# A tryptophan, an acidic loop and a nanobody

Let us begin with one tryptophan. It sits on the target's surface beside a valine and an isoleucine, a greasy patch with acidic residues not far away. What should a binder place against it, and against its neighbors?

The target was the C-terminal domain of the immunity protein Tdi1, from a type VI secretion system; such proteins protect bacteria from toxins. The binder was a nanobody, numbered here sequentially along the chain. Structures and outcomes alike were computed: every verdict below is a forecast about binding, and nobody measured it.

Target sequence: MKITWKELTLNPDDMDFDELLSDWRWLVPESMVPIVVTALGDLFLQDDDNRVHWLDTGAGTLEQVASSLPEFEQKIVQPENADRWFLPQLIGDLIDDEKRLGPGQCYSWDVPPGLSGEVCVDNVEPKDIRVHFSLFGQIFQQTKDLPEGTPITEIVIEDDEPSE

Starting nanobody: QVQLVESGGGLVQAGGSLRLSCAASGSYTISGYSGWYRQAPGKQREVVATSKSSGTLNYADSVKGRFTISRDNDKNTVDLQMNNLKPEDTADYYCRALLRSEDRPGGLYWGQGTQVTVSS

This is the structural model for those sequences.
Amino acid sequence: MKITWKELTLNPDDMDFDELLSDWRWLVPESMVPIVVTALGDLFLQDDDNRVHWLDTGAGTLEQVASSLPEFEQKIVQPENADRWFLPQLIGDLIDDEKRLGPGQCYSWDVPPGLSGEVCVDNVEPKDIRVHFSLFGQIFQQTKDLPEGTPITEIVIEDDEPSE
Amino acid sequence: QVQLVESGGGLVQAGGSLRLSCAASGSYTISGYSGWYRQAPGKQREVVATSKSSGTLNYADSVKGRFTISRDNDKNTVDLQMNNLKPEDTADYYCRALLRSEDRPGGLYWGQGTQVTVSS
């Protein structure tokens, strides 16, 4: 199957980015506007000066990747950038393994690469995009203050319900 | 090639109405964020009305109750209905919208602008 931008991105209609980014405001300023949602639940955002930034939710990082939208458009057609940002081989492998996204889902890491998770089909499942953003926002907020190599057992996630 | 094209501007008497429309061309679809901005001579561009991906609408205080932003999915446009126009609404009006297609990832694009002049 040929992978196109249709398989590599999600339609942003009806997404509530204020909610999705609520656990990411330690990293992502409110002034940045999401312009691309990747199938892996990452974002590209434009700022007030039309620079383009990449939120890598699997690494917990925000990186400026272009100084303008035309520059971004030129960069994303370069294979090395497209491969880095969209992981088309992984997306193709997920589809071939019959892991398909339903409404409101993205592909989400069981163990994120930022915590040494492997980039492979077995480490990725379709999940509710709200859960994806909340979980990794909380994880990477907590790990930014820890020494390198700290075990993830020190991480506490707030969206566990106490009910039985 | 990506184009957003505004239409509906012109000269109107104070108290009158205009409807601006911004259409996406080619295989691009307006998706998610859209908005209208304006720039009067000698001033910086300012936000007039926005529609977030969630459907949440926001308006500048100076236009609340007079202007309405809406999206027409059949025509692939974002529109600005402007009622009870005042001379201080005179400006170049620009749309900005998130556009997507099968051939390109999304991006926020500006239209070329349309002039609105409100005479007293």

## CDR3, from Pro12 to Glu73

The first mutant carried R100D + G107D + Y109V, all in CDR3. In the parent, Arg100 hydrogen-bonded to the target's Thr9 and lay against Asn11 and Pro12. Gly107 made only light contact, while Tyr109 covered Leu69 and hydrogen-bonded to Glu73. The set was predicted to be very harmful, and the parent stayed. No trustworthy placement emerged for the new side chains; perhaps two added negative charges suited this acid-rich surface poorly.

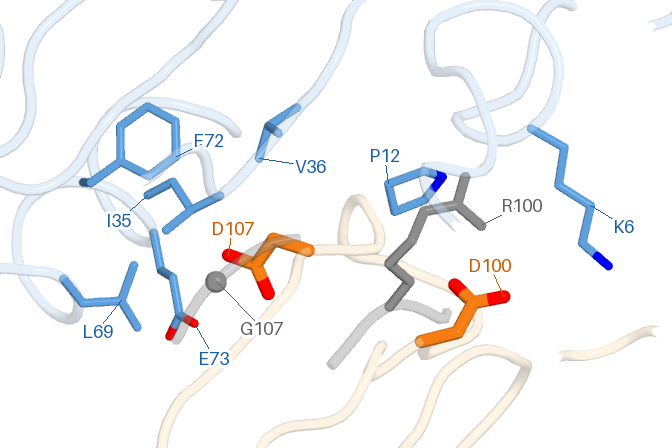
R100D and G107D near the target's Pro12, Ile35, Leu69 and Glu73, with the old side chains gray, the new ones orange and the target's residues blue. Throughout, dashed lines are the polar contacts of just the one model drawn; the discussion ignores those that don't recur across predictions.

Next came P105L + Y109S. Pro105 rested on our tryptophan, Trp5, and on Val36 and Ile76; Tyr109 had the contacts just described. This mutant was a better predicted binder and became the parent. Leu105 kept all three neighbors, while Ser109 held no lasting contact. Several contacts elsewhere disappeared, including the salt bridge from the binder's Arg71 to Asp13, so the contacts do not explain the gain.

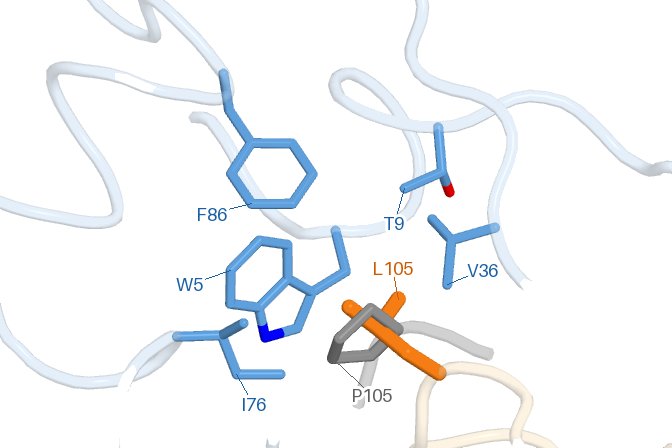
P105L beside the target's Trp5, Val36 and Ile76.

## Around Trp5 and Ile35

S31R + L98V + L105P followed. In CDR1, Ser31 hydrogen-bonded to Asp13; in CDR3, Leu98 touched Ile35 and Leu105 covered the Trp5 patch. The modelled interaction got weaker, and the parent was kept. Yet Arg31 formed a salt bridge with Asp13, Val98 still met Ile35, and Pro105 regained the leucine's neighbors. Nothing in those contacts accounts for the loss.

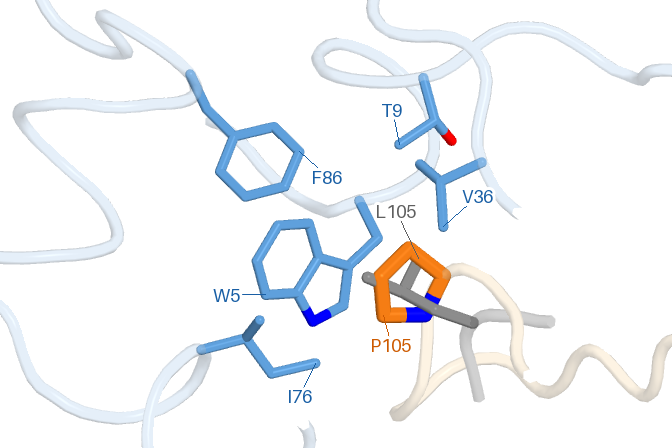
L105P beside the target's Trp5, Val36 and Ile76.

The next pair was L98A + L105M, at the same contacts with Ile35 and the Trp5 patch. It proved a far poorer predicted binder, so the parent remained. Met105 reached Thr9 and Phe86 as well as the old neighbors, but Ala98 lost its hold on Ile35. Alanine's small size may have been part of the trouble.

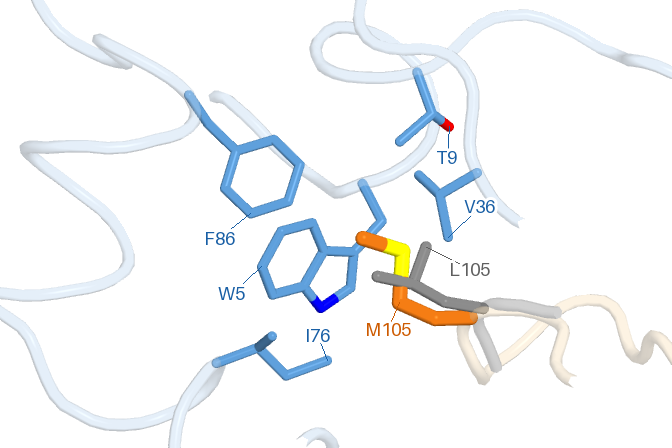
L105M with the target's Trp5, Thr9, Val36, Ile76 and Phe86.

Y33T + K52N + R100S spanned all three CDRs. Tyr33 lay on the target's Val33, Lys52 formed a salt bridge with Asp18, and Arg100 hydrogen-bonded to Asn11 while resting on Pro12. These replacements were predicted to be severely harmful, and the parent was unchanged. The model could not settle the new contacts. Losing an aromatic ring and two positive charges near acids is a plausible cause.

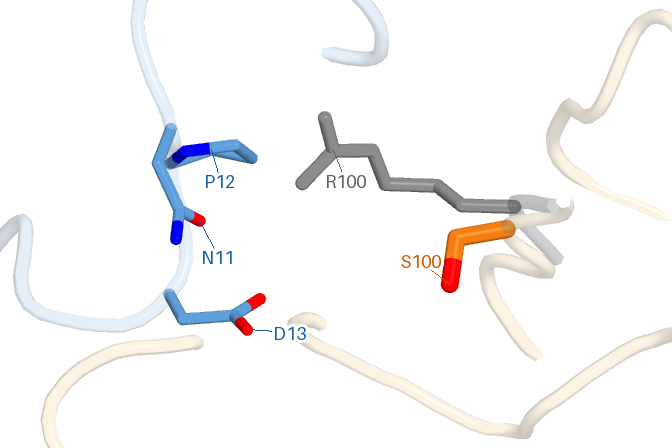
R100S laid onto the earlier design's pose, near the target's Asn11, Pro12 and Asp13.

Then L105Y + L108V + S109V. Leu105 covered the Trp5 patch; Leu108 touched Val33, Ile35 and Gln46, with a backbone hydrogen bond to Gln46; Ser109 had no steady partner. The modelled interaction became much weaker, and the parent stood. Tyr105 now met Glu73 and Ile76, not Trp5 or Val36. Val108 kept its backbone bond but lost Ile35, and Val109 found nothing. The larger, more polar tyrosine may have fitted the greasy patch poorly.

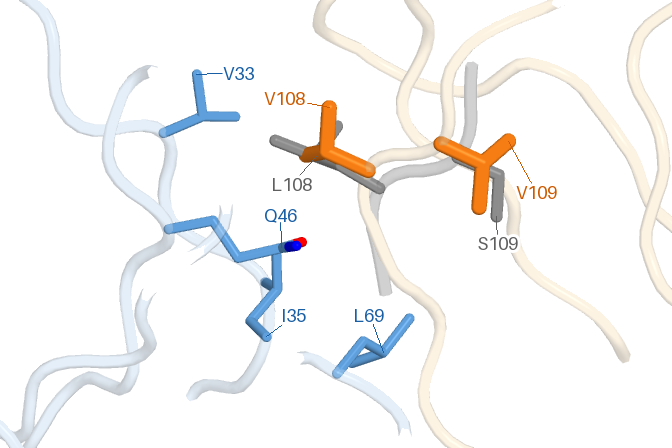
L108V and S109V near the target's Val33, Ile35, Gln46 and Leu69.

## Asp13 at one end, Leu69 at the other

S31R + L98V returned, this time with S109Y. Ser31 hydrogen-bonded to Asp13, Leu98 touched Ile35, and Ser109 was idle. This mutant was predicted to be helpful and became the new parent. Arg31 formed a salt bridge with Asp13, Tyr109 covered Leu69, and Val98 only grazed its neighbors. Opposite charge at one end and an aromatic ring at the other may have helped, though the three replacements were not separated.

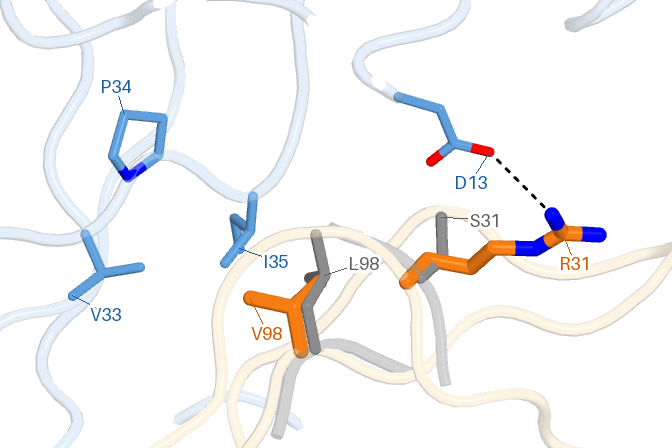
S31R and L98V near the target's Asp13, Val33, Pro34 and Ile35.

V98L + R104V + L105I came next. Val98 made light contact around Ile35, Arg104 formed a salt bridge with Glu73, and Leu105 sat on the Trp5 patch. The result was a poorer predicted binder, and the parent was retained. Leu98 met Ile35 more firmly and Ile105 added Phe86, but Val104 was left without a steady partner. Losing a charged contact with nothing in its place may have cost the mutant.

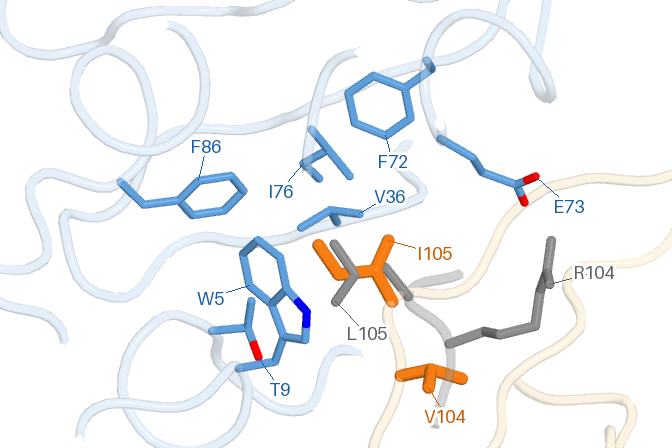
R104V and L105I near the target's Trp5, Val36, Glu73, Ile76 and Phe86.

## The acidic loop facing CDR2

S53R + S54G + R100V tested CDR2 and CDR3 together. Ser53 hydrogen-bonded to the backbone of Met15, Ser54 touched Asp16, and Arg100 rested on Pro12 and bridged to Asp13. The mutant was a much poorer predicted binder; the parent held. Arg53 did find Asp13 and Asp14, but Gly54 and Val100 had no steady contacts. Valine's lack of charge may explain part of the loss, since it could not replace the bridge to Asp13.

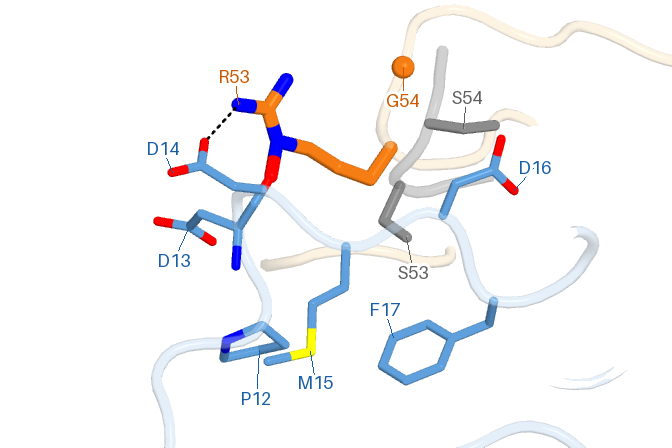
S53R and S54G near the target's Asp13, Asp14, Met15 and Asp16.

With Y33F + S53A, the changes were smaller. Tyr33 lay on the target's Val33, and Ser53 held the backbone of Met15. Even so, the pair was predicted to be harmful and was not carried forward. Phe33 kept its contact, whereas Ala53 merely grazed Met15, probably because alanine's side chain cannot hydrogen-bond. Arg96 also lost a salt bridge with Asp48.

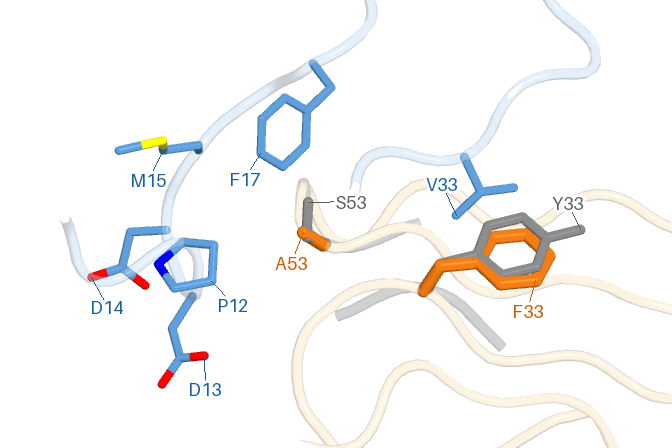
Y33F and S53A near the target's Val33, Asp13 and Met15.

## Pro12, Ile35 and back to the loop

R100Y + L105T replaced the arginine on Pro12 and Asp13 and the leucine on the Trp5 patch. The modelled interaction weakened greatly, so the parent stayed. Tyr100 kept Pro12 and hydrogen-bonded to the backbone of Ile35, but Thr105 lost Val36. The salt bridges from Arg96 to Asp48 and from Arg104 to Glu73 also vanished. Threonine, smaller and more polar, may have suited the greasy patch less well.

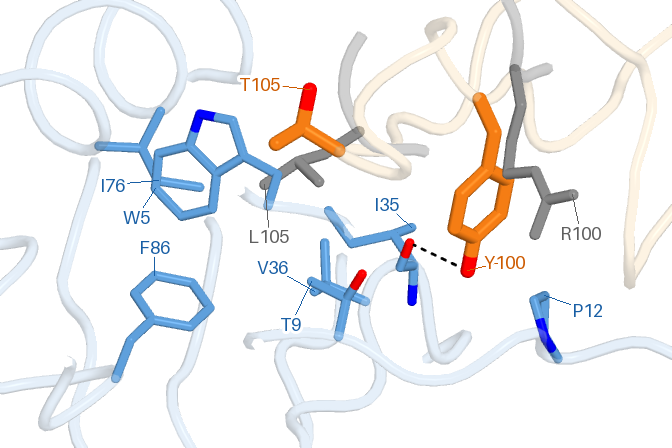
R100Y and L105T near the target's Trp5, Pro12, Ile35 and Val36.

R31K + R100Y + G106Y followed. Arg31 and Arg100 both bridged to Asp13, and Gly106 lightly touched Ile35, Val36 and Leu69. This was a far poorer predicted binder, and the parent survived. Lys31 preserved its bridge. Tyr106 took up Asn11, Pro12 and Ile35, leaving Tyr100 with a faint touch on Asn11; the bulk added at 106 may have crowded position 100.

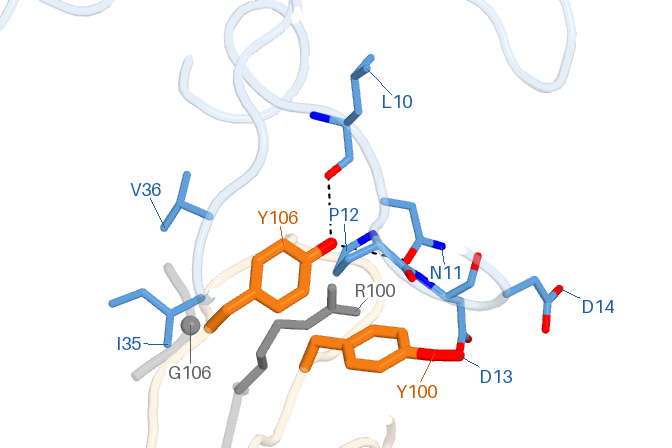
R100Y and G106Y near the target's Asn11, Pro12, Asp13 and Ile35.

S53R + S54T revisited CDR2, where Ser53 held Met15's backbone and Ser54 touched Asp16. The pair was predicted to be harmful, so the parent did not change. Arg53 gained a salt bridge with Asp13 and Thr54 kept Asp16, but Arg100 lost its own bridge to Asp13. Perhaps the like-charged arginines competed for one acid.

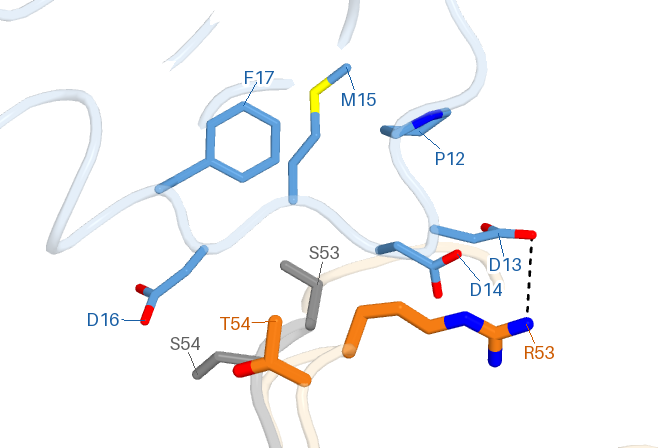
S53R and S54T near the target's Asp13, Met15 and Asp16.

S54T + G106N + L108E touched Ser54 on Asp16, Gly106 near Ile35, and Leu108 on Val33 and Gln46. The mutant fared far worse in the prediction and was dropped. Its contacts could not be read with confidence. A charged glutamate replacing a greasy leucine beside Val33 is a reasonable suspect.

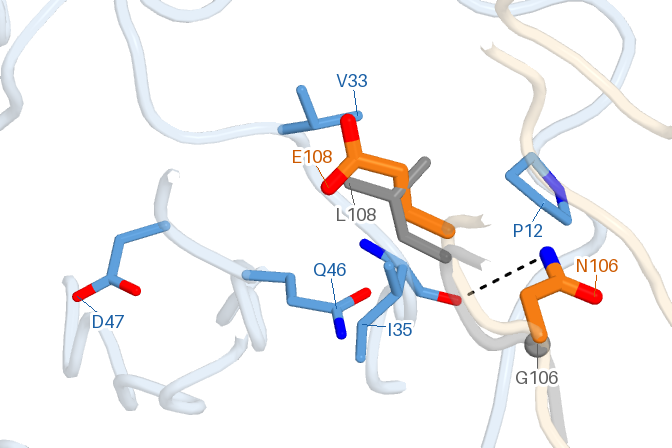
G106N and L108E near the target's Pro12, Val33, Ile35 and Gln46.

## From Val33 across to Asn11

Y33F + R100W + R104Y put three aromatic residues in play. Tyr33 lay on the target's Val33, Arg100 held Pro12 and Asp13, and Arg104 bridged to Glu73. The mutant was a better predicted binder and became the parent. Phe33 stayed on Val33. Trp100 spread over Phe17, Pro12, Pro34, Ile35 and Val36, and Tyr104 met Leu10, Asn11 and Pro12, with a hydrogen bond to Asn11. Broad aromatic contact with greasy residues may have outweighed the lost salt bridges.

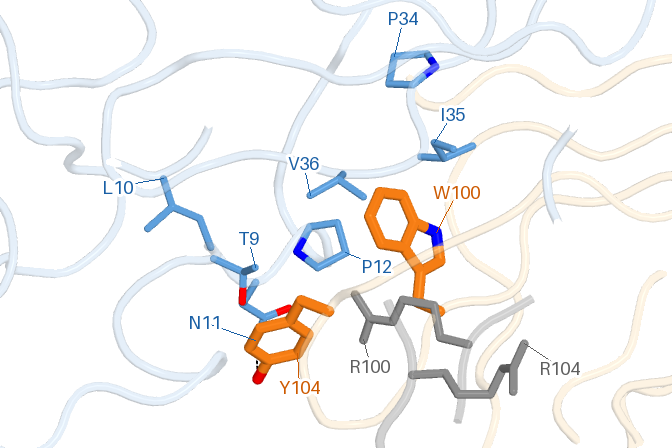
R100W and R104Y near the target's Asn11, Pro12, Pro34, Ile35 and Val36.

R31K + F33Y + Y104V then altered the bridge to Asp13, the ring on Val33, and the tyrosine on Leu10, Asn11 and Pro12. It was predicted to be strongly harmful, and the parent was kept. Lys31 and Tyr33 preserved their contacts; Val104 only skimmed Trp5 and its surroundings, while Trp100 lost Phe17 and Pro34. Valine offered neither tyrosine's ring nor its hydrogen bond, a likely part of the loss.

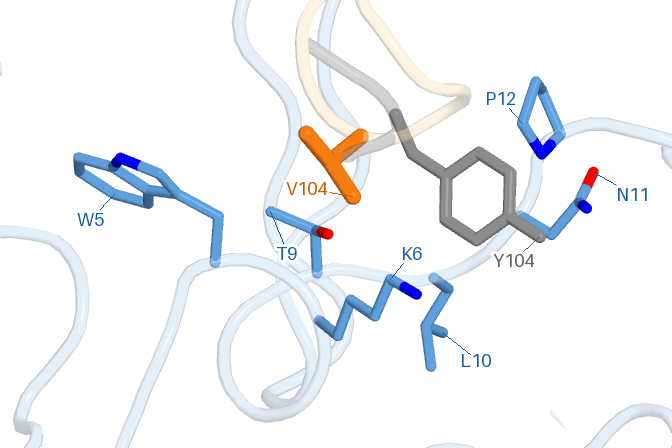
Y104V near the target's Trp5, Leu10, Asn11 and Pro12.

The overall best was therefore the mutant that introduced Trp100 and Tyr104, a far better predicted binder than the starting nanobody.

Final nanobody: QVQLVESGGGLVQAGGSLRLSCAASGSYTIRGFSGWYRQAPGKQREVVATSKSSGTLNYADSVKGRFTISRDNDKNTVDLQMNNLKPEDTADYYCRAVLWSEDYLGGLYWGQGTQVTVSS

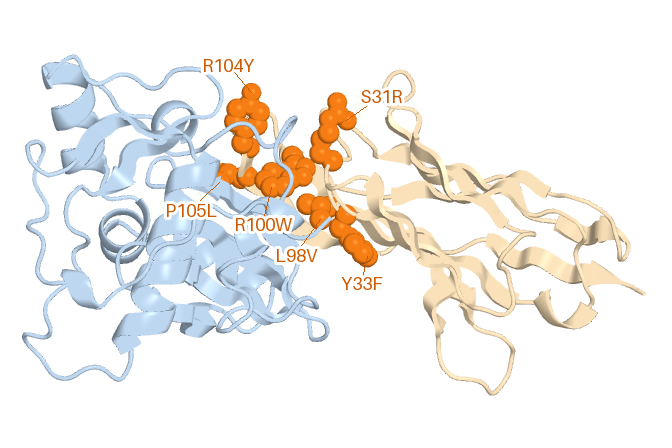
The whole final complex, with the target pale blue, the binder pale orange and the side chains that differ from the start as orange spheres.

## What this target wants from a binder

The predictions favored a greasy CDR3 center with polar contacts around it. Leu105 suited Trp5 and Val36; proline, methionine, tyrosine, isoleucine and threonine all appeared in weaker mutants, though never alone. At 100, tryptophan gave the widest contact. Arginine had served earlier, but aspartate, serine, valine and tyrosine came only in poor combinations. Tyr104 suited Asn11 and Pro12, whereas valine failed to find a firm contact there twice.

Around these, Val98 or Leu98 could meet Ile35, while alanine could not. Position 33 favored an aromatic ring on the target's Val33, and Leu108 beside it was best left alone. Tyr109 covered Leu69; serine was tolerated there, but valine appeared only in failures. A positive charge at 31 suited Asp13, with lysine's merit unresolved.

The predictions also advised keeping Ser53 and Ser54 by the acidic loop, and the glycines at 106 and 107. They cautioned against acids in CDR3, and against assuming that a new salt bridge must help. Because most replacements came in groups, these are leanings to test, not settled rules.